Engineer: An arginine on a helix lies beneath the nanobody's CDR3 loop, right beside a leucine. Both belong to our target, the OTU domain-containing protein from Streblomastix strix.

The target sequence is: MRNIQVQTQNSVPDEIEIMRQEVQLIGGTVRNNRGMGNCLFYAIADQLHRLGVTAATVRRDTCQYLLDHMQENIELFDETESIENYGKRMQQNGEYGDRRLFRAICNLYHVRIRIRMVNNVTFEQGDDHDPIIEIGYVSRIHYVSIRFD

The starting nanobody is: QVQLVESGGGSVQAGGSLRLSCAASGTIDDLWIVGWFRQAPGKEREGVAALIVGNRLTYYADSVKGRFTVSLDNAKNTVYLQMNSLKPEDTALYYCAAIPRGSSLSTYESSYGYWGQGTQVTVSA

The predicted pose of the binder on its target:
């Protein structure tokens, strides 16, 4: 009786838990949110709590800024969706925000944004002279806030 | 080091107006944000309004929207809080506070780092 089978099995680790561990090693804390399509705006609002803004305010004002400054953002869009249609759609509660909003967020709030991903991969957007905010991006869809003590 | 000095507080009857000033000792362009806070007796300090120095974008607590306006006079290194249609519940010690440019906003310790000593606003019924 032979029952030996070679299997290749990939475990996909929970990226949020990986990020919690990586962030904890550098003295930080991941602040998750209830998710769904508002997660980017929750993460930004948490970083900007000093302004007293809500996720809804961040969405409204970022989308309005994008629509008022389309020329400086036009290269982020292709024929699949115009910047105008994107900005109008993105005003709706629950629409998933994405990287096409980062320049608008930086210019609107006068901040630099660091986006952290698992394995300590980071990207930054914004002016080197502006204060930095930090958010995490996990599982290709979800944004979280990152705070340090 | 930046010092912040508030002025303009006082007593006024309900429906009246006051303008508070927050004068900065250094150039205000070195600040990212100036915020106004208030604390009523027996209550926690709360944010009232904020202004981003670089683009003059402003934010307000719901309780003061439409009645209070924050503004910046860059030449005078001064941020103002214009308070209109004052109510007795606006009675509080008012503070201005600031965060310098170059801060990390992701740290708890990068709270507003500069605070004034406060100016009292009293609104009589």
């Amino acid at each position: 009786m032979r029952n030996i089978q070679v299997q290749t099995q990939n475990s996909v680790p929970d990226e949020i838990e990986i990020m919690r561990q990586e962030v904890q090693l550098i003295g930080g804390t991941v602040r998750n949110n209830r998710g769904m399509g508002n997660c980017l705006f929750y993460a930004i609002a948490d970083q900007l709590h000093r302004l007293g803004v809500t996720a809804a305010t961040v969405r409204r004002d970022t989308c309005q800024y994008l629509l008022d400054h389309m020329q400086e953002n036009i290269e982020l869009f292709d024929e699949t969706e115009s910047i105008e249609n994107y900005g109008k759609r993105m005003q709706q509660n629950g629409e998933y925000g994405d990287r096409r909003l980062f320049r608008a967020i930086c210019n609107l709030y006068h901040v630099r944004i660091r986006i952290r991903m698992v394995n300590n991969v980071t990207f930054e957007q914004g002016d080197d002279h502006d204060p930095i905010i930090e958010i995490g991006y996990v599982s290709r869809i979800h944004y979280v806030s990152i705070r340090f003590d | 080091q930046v010092q912040l000095v508030e002025s303009g507080g006082g007593s006024v009857q309900a429906g009246g107006s006051l303008r508070l000033s927050c004068a900065a000792s250094g150039t205000i362009d070195d600040l990212w944000i100036v915020g106004w806070f208030r604390q009523a007796p027996g209550k926690e300090r709360e944010g009232v309004a904020a202004l981003i120095v670089g683009n003059r974008l402003t934010y307000y607590a719901d309780s003061v929207k439409g009645r209070f306006t924050v503004s910046l006079d860059n030449a005078k290194n001064t941020v103002y809080l214009q308070m209109n249609s004052l109510k007795p519940e606006d009675t509080a010690l008012y503070y201005c506070a600031a965060i310098p440019r170059g801060s990390s906003l992701s740290t708890y310790e990068s709270s507003y780092g500069y605070w004034g000593q406060g100016t009292q606003v009293t609104v009589s019924a």

How do they meet?

Analyst: Every structure and outcome here is computed, with no experiment behind it. Numbering is sequential along each chain, without an antibody scheme. Your arginine is R50, covered by the binder's I99, L105 and Y112. The leucine, L51, meets the binder's I33, I52 and Y59. Binder W32 rests against target L48, V111 and P131, while CDR3 forms backbone hydrogen bonds with target I132 and F148.

Engineer: What does I33M/S106K do to the nanobody?

Analyst: It ranks lower than the start. I33 in CDR1 touches target L51, and S106 in CDR3 pairs its backbone with target F148. The mutant has no reliable modelled pose, so its contacts can't tell us which swap hurts.

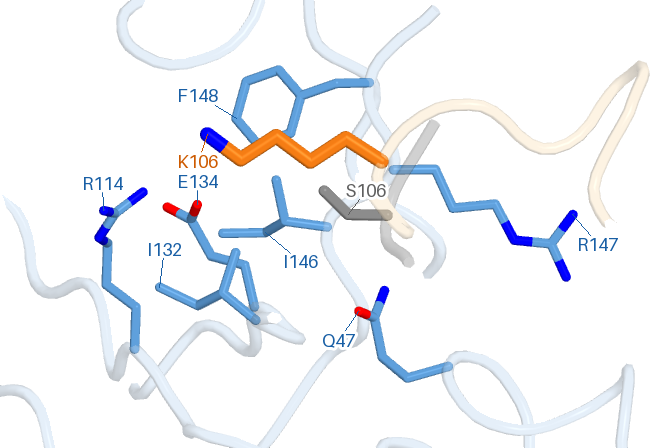
S106K, with the old side chain gray, the new one orange and target residues, including I132, E134 and F148, blue. Dashes in these pictures mark polar contacts in a single prediction; the text follows the consensus of the predictions, so the two can differ.

Engineer: And Y59D, in CDR2?

Analyst: Predicted affinity is far lower. Y59 lies against target L51, V53 and Y109, and with aspartate the binder can't be placed with confidence. A short, charged side chain is probably a poor substitute for a ring on that hydrophobic patch.

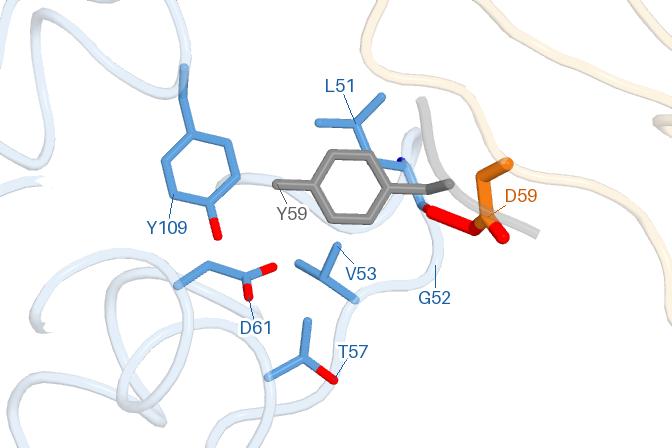
Y59D beside target L51, V53, T57, D61 and Y109.

Engineer: How does I33R/S103E fare?

Analyst: It ranks far lower. I33 meets target L51, while S103 in CDR3 only grazes target P131 and I132. A long, charged arginine may suit the leucine poorly, but the swaps come together and yield no dependable structure.

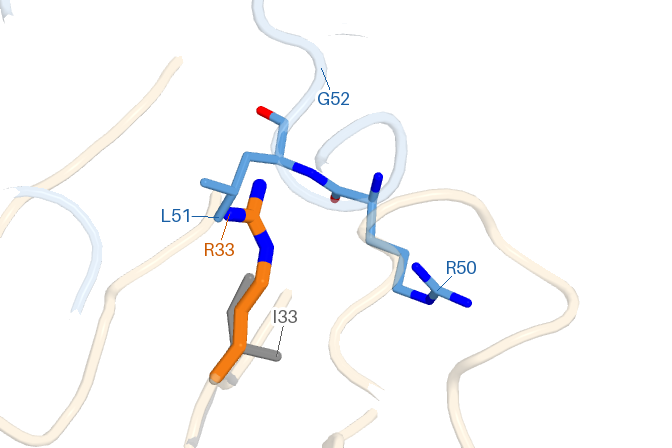
I33R laid onto the earlier design's pose, near target R50, L51 and G52.

Engineer: What about I33V?

Analyst: That is predicted to strengthen binding greatly, and it becomes the working design. Valine keeps the contact with target L51 while being one carbon smaller. Binder W32 gains packing on target L51 and H110, and binder T107 gains a hydrogen bond to target R50, though L105 loses its packing there. The trim may let neighbouring residues settle closer.

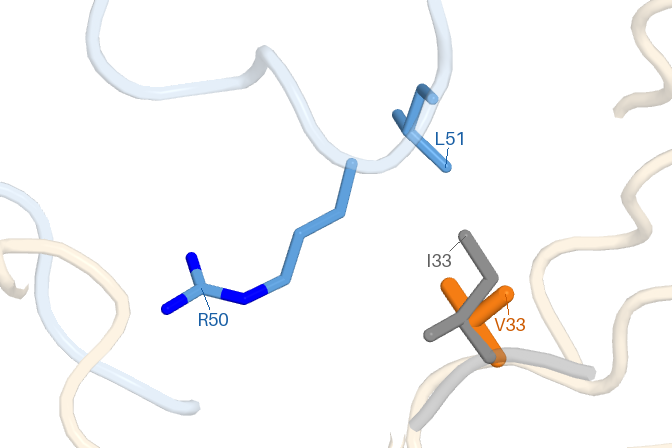
I33V next to target R50 and L51.

Engineer: Suppose we add I52Y/T107D.

Analyst: The mutant ranks far below the working design. I52 in CDR2 touches target Y109, and T107 in CDR3 has that bond to R50. Aspartate might seem a natural partner for arginine, but no trustworthy pose emerges. Tyrosine could crowd CDR2, though either swap may be responsible.

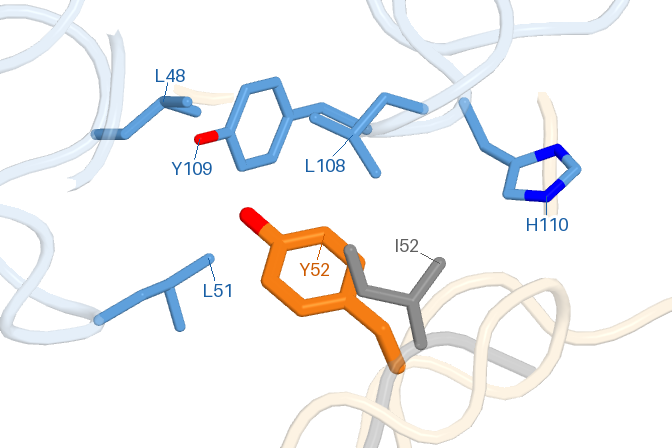
I52Y among target L48, L51, L108, Y109 and H110.

Engineer: What happens with L105Y?

Analyst: Predicted affinity falls sharply. L105 nestles against target P131 and I133, and its backbone bonds to target R50 and I132. Tyrosine holds no lasting contact, and binder S106 loses its backbone bond to F148. The larger, more polar ring apparently unseats this stretch of CDR3.

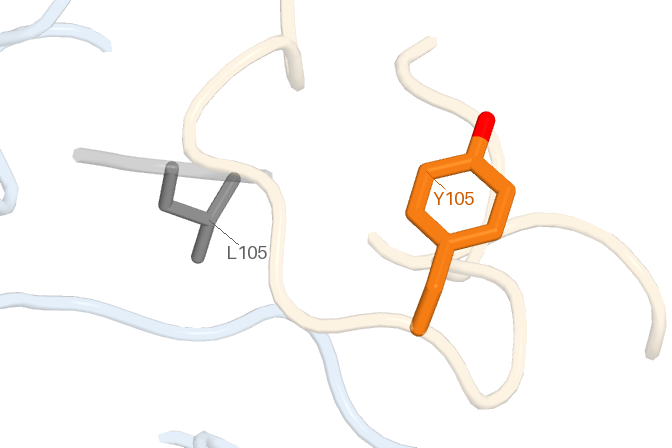
L105Y with the old binder laid onto the new pose and no target residue close enough to draw.

Engineer: And its neighbour, with S106V?

Analyst: It ranks lower. Valine keeps serine's contacts with target F148 and adds packing on I133 and E134, while binder Y59 reaches target T57 and D61. However, binder T107 and E109 lose hydrogen bonds to target R50. Those losses may outweigh the added packing.

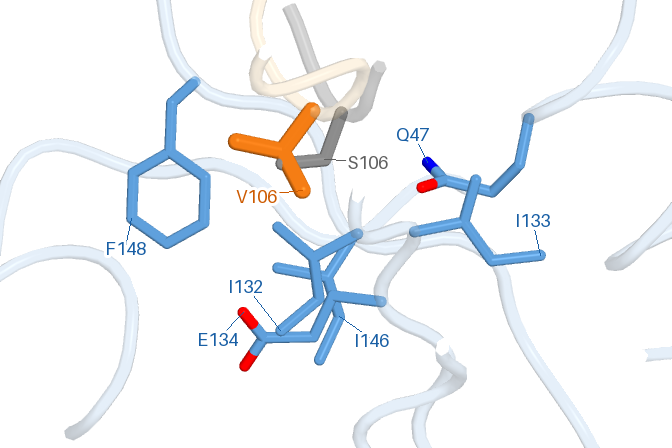
S106V near target I132, I133, E134 and F148.

Engineer: Where does L105F/Y108L land?

Analyst: Far lower in the ranking. Besides L105's contacts, the working design has Y108 against target T29, R31, R147 and F148, with a backbone bond to F148. Neither replacement keeps a stable contact, and nearby bonds to target R50 disappear. This fits a poor tolerance for rings at 105, without isolating it.

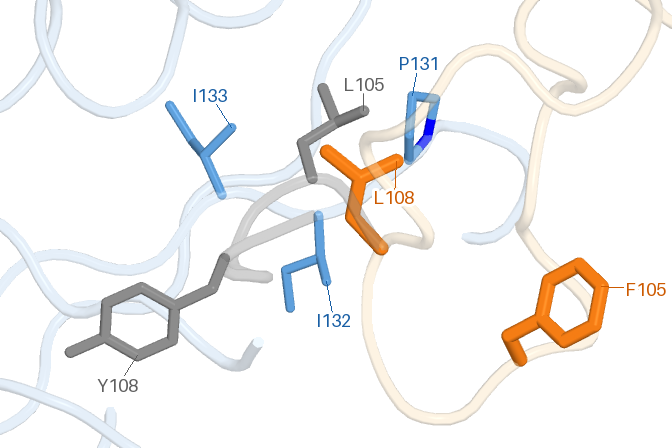
L105F/Y108L with the old binder laid onto the new pose, near target P131, I132 and I133.

Engineer: How about I52N/L105I?

Analyst: It is predicted to weaken binding greatly. Asparagine puts a polar group where I52 meets target Y109, and isoleucine moves the branch point where L105 meets target P131 and I133. Either could spoil the fit, but the pose is too uncertain to say.

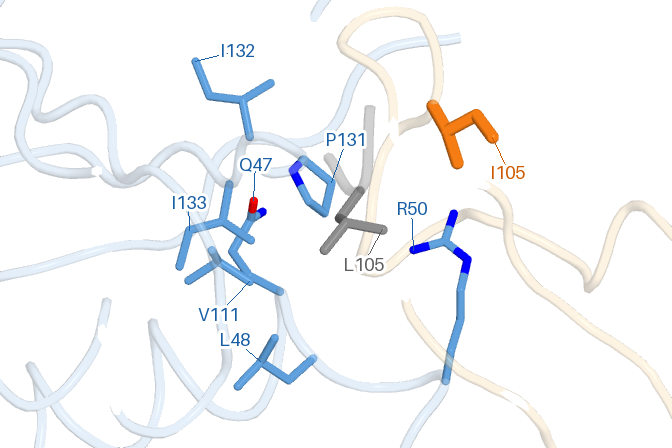
L105I laid onto the earlier design's pose, near target R50, P131, I132 and I133.

Engineer: And I52N/Y59A?

Analyst: This also ranks far lower, with no convincing placement on the target. Both original residues lean on target Y109, and Y59 also covers target V53. The pair probably strips away too much of CDR2's hydrophobic surface.

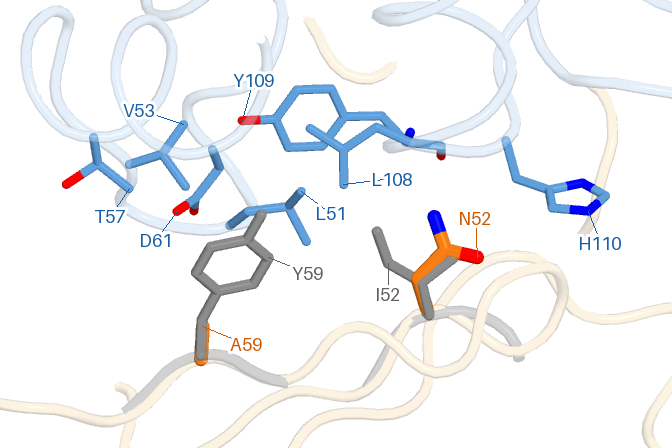
I52N/Y59A laid onto the earlier design's pose, near target L51, V53 and Y109.

Engineer: What comes of D29S/T107N?

Analyst: Predicted affinity is higher, so both swaps join I33V in the working design. Position 29 in CDR1 has no persistent contact before or after. T107 hydrogen-bonds to target R50, whereas N107 does so through its backbone and also touches target D149. Binder L105 regains packing on R50, and Y59 reaches target T57 and D61, though E109 loses its R50 bond. Neither swap can take the credit alone.

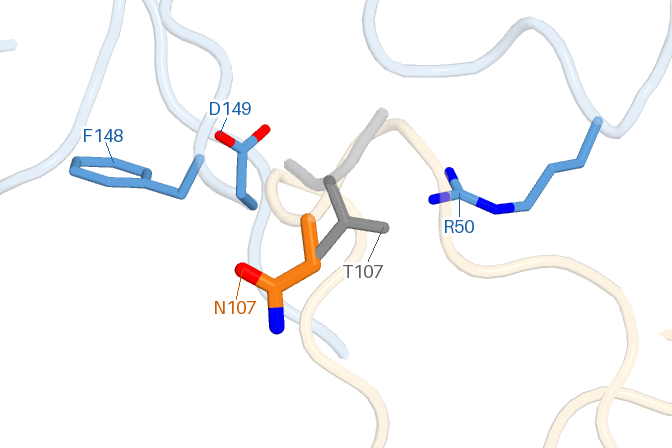
T107N beside target R50, F148 and D149.

Engineer: What does S106Y/Y112R give?

Analyst: A much lower rank, and no settled pose. S106 now pairs its backbone with target I132 and F148, and Y112 bonds to the backbone of target R50. Bulk at 106 or a positive charge near R50 could each be the trouble.

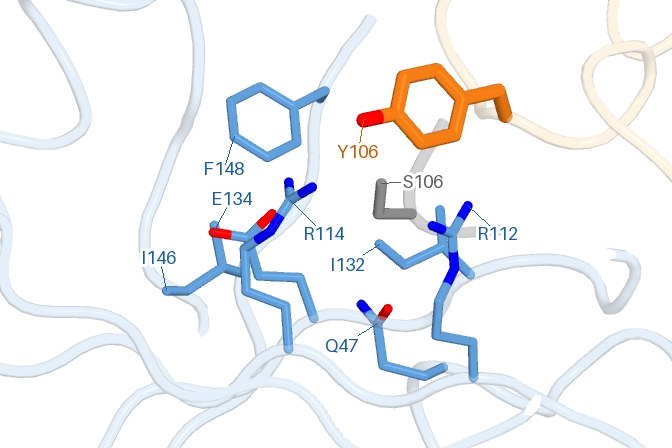
S106Y laid onto the earlier design's pose, near target I132, E134 and F148.

Engineer: And W32Y/S106V?

Analyst: Predicted affinity is far lower. W32 in CDR1 spans target L48, L51, H110, V111 and P131, bonding to the backbones of Y109 and H110. Tyrosine retains only the Y109 bond and the packing on H110 and P131. V106 adds packing along target I132 to E134 but loses serine's backbone bond to I132. The smaller ring probably underfills the pocket, although S106V has already ranked lower by itself.

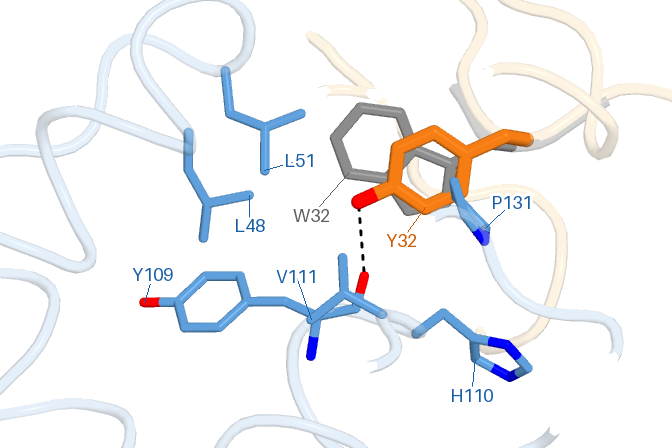
W32Y among target L48, L51, Y109, H110, V111 and P131.

Engineer: What about L31F?

Analyst: The ranking is essentially unchanged, and the working design keeps leucine. Neither side chain at this CDR1 position engages the target consistently, which probably explains the indifference.

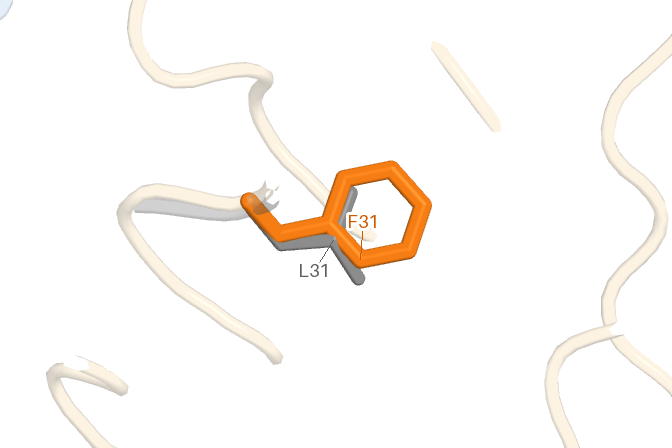
L31F, with no target residue near enough to be drawn.

Engineer: How does I99V/S111D do?

Analyst: It ranks higher, and both CDR3 swaps carry forward. I99 presses on target R50, which valine only brushes. S111 hardly reaches R50, but D111 bonds to it through the backbone and also hydrogen-bonds to target H49. Binder Y59 gains a bond to target Y109, while Y108 and S110 lose bonds to target H49 and R50, respectively. An acid plausibly suits this histidine and arginine pair, but its share of the gain is unknown.

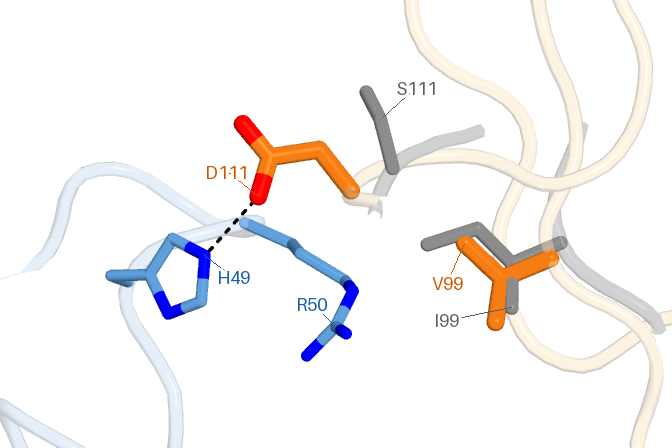
I99V/S111D beside target H49 and R50.

Engineer: And I52E/Y108H?

Analyst: That is predicted to weaken binding severely. I52 now touches target L51, Y109 and H110. Y108 lies against target H49 and R147 and bonds to D46 and F148. The mutant gives no credible pose. Burying a charge at 52 could be costly, as could a smaller, more polar ring at 108.

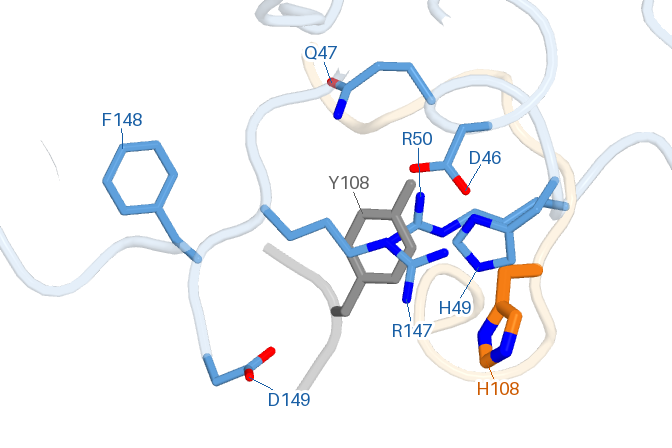
Y108H laid onto the earlier design's pose, near target D46, H49, R147 and F148.

Engineer: What happens with G54A/Y108F?

Analyst: Predicted affinity rises, and this becomes the working design. In CDR2, alanine rests on target H110, which glycine only skims. F108 gives up tyrosine's hydrogen bonds to target D46, but packs against D46, Q47, H49 and R147 and keeps the backbone bond to F148. The hydroxyl seems dispensable, though either swap could supply the gain.

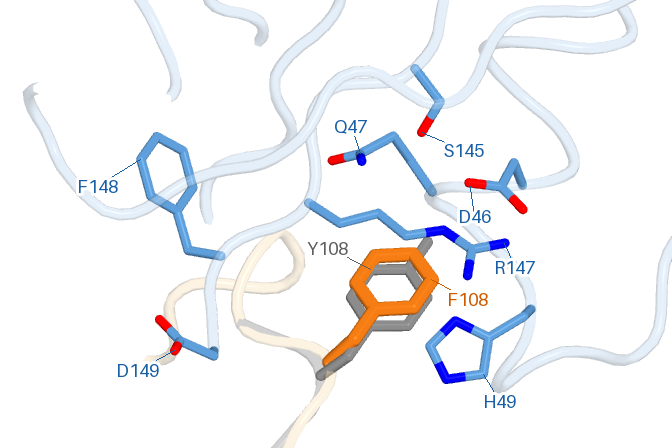
Y108F among target D46, Q47, H49, R147 and F148.

Engineer: And Y59F?

Analyst: It ranks about level, so tyrosine stays. Phenylalanine still covers target L51, V53 and Y109, but loses the T57 contact and the hydrogen bonds to D61 and Y109. Binder A50 also slips off L51. Set beside Y59D, this suggests that the ring matters more than its hydroxyl.

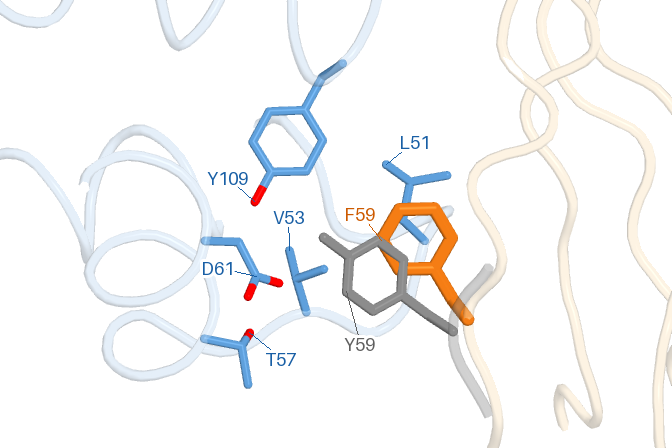
Y59F beside target L51, V53, T57, D61 and Y109.

Engineer: Which design is best overall?

Analyst: The one carrying D29S/I33V/G54A/I99V/T107N/Y108F/S111D. It ranks far above the start, and its interface is predicted with confidence.

Its sequence is: QVQLVESGGGSVQAGGSLRLSCAASGTISDLWVVGWFRQAPGKEREGVAALIVANRLTYYADSVKGRFTVSLDNAKNTVYLQMNSLKPEDTALYYCAAVPRGSSLSNFESDYGYWGQGTQVTVSA

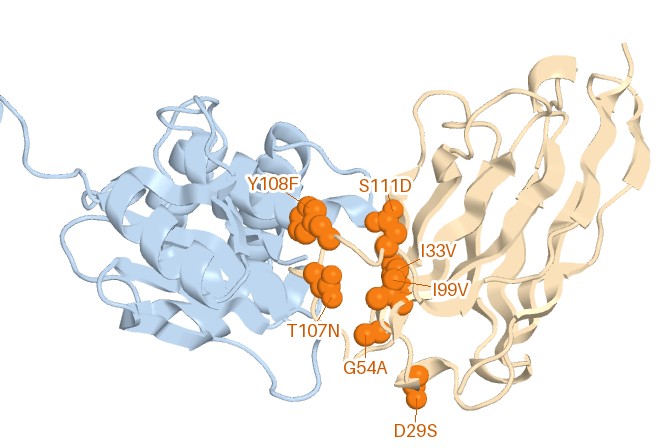
The whole final complex, with the target pale blue, the binder pale orange and side chains that differ from the start as orange spheres.

Engineer: So what does this target want from a binder?

Analyst: The predictions favor closely fitted hydrophobic cover around target L51, Y109 and H110. On the binder, that means tryptophan at 32, a compact valine at 33, isoleucine at 52 and an aromatic ring at 59, with room for alanine at 54.

They also favor a CDR3 whose backbone bonds to target I132, F148 and R50. Leucine at 105 and a small serine at 106 appear to support that arrangement, and binder R101 keeps a salt bridge to target D130. Asparagine at 107, phenylalanine at 108 and aspartate at 111 fit well, though each arrives with another swap.

Avoid aspartate at 59, rings at 105 and extra bulk at 106. With less certainty, since the evidence comes from pairs, avoid long side chains at 33, polar or bulky ones at 52, a smaller ring at 32 and arginine at 112. In these predictions, added packing need not pay if it costs CDR3 its hydrogen bonds to the target.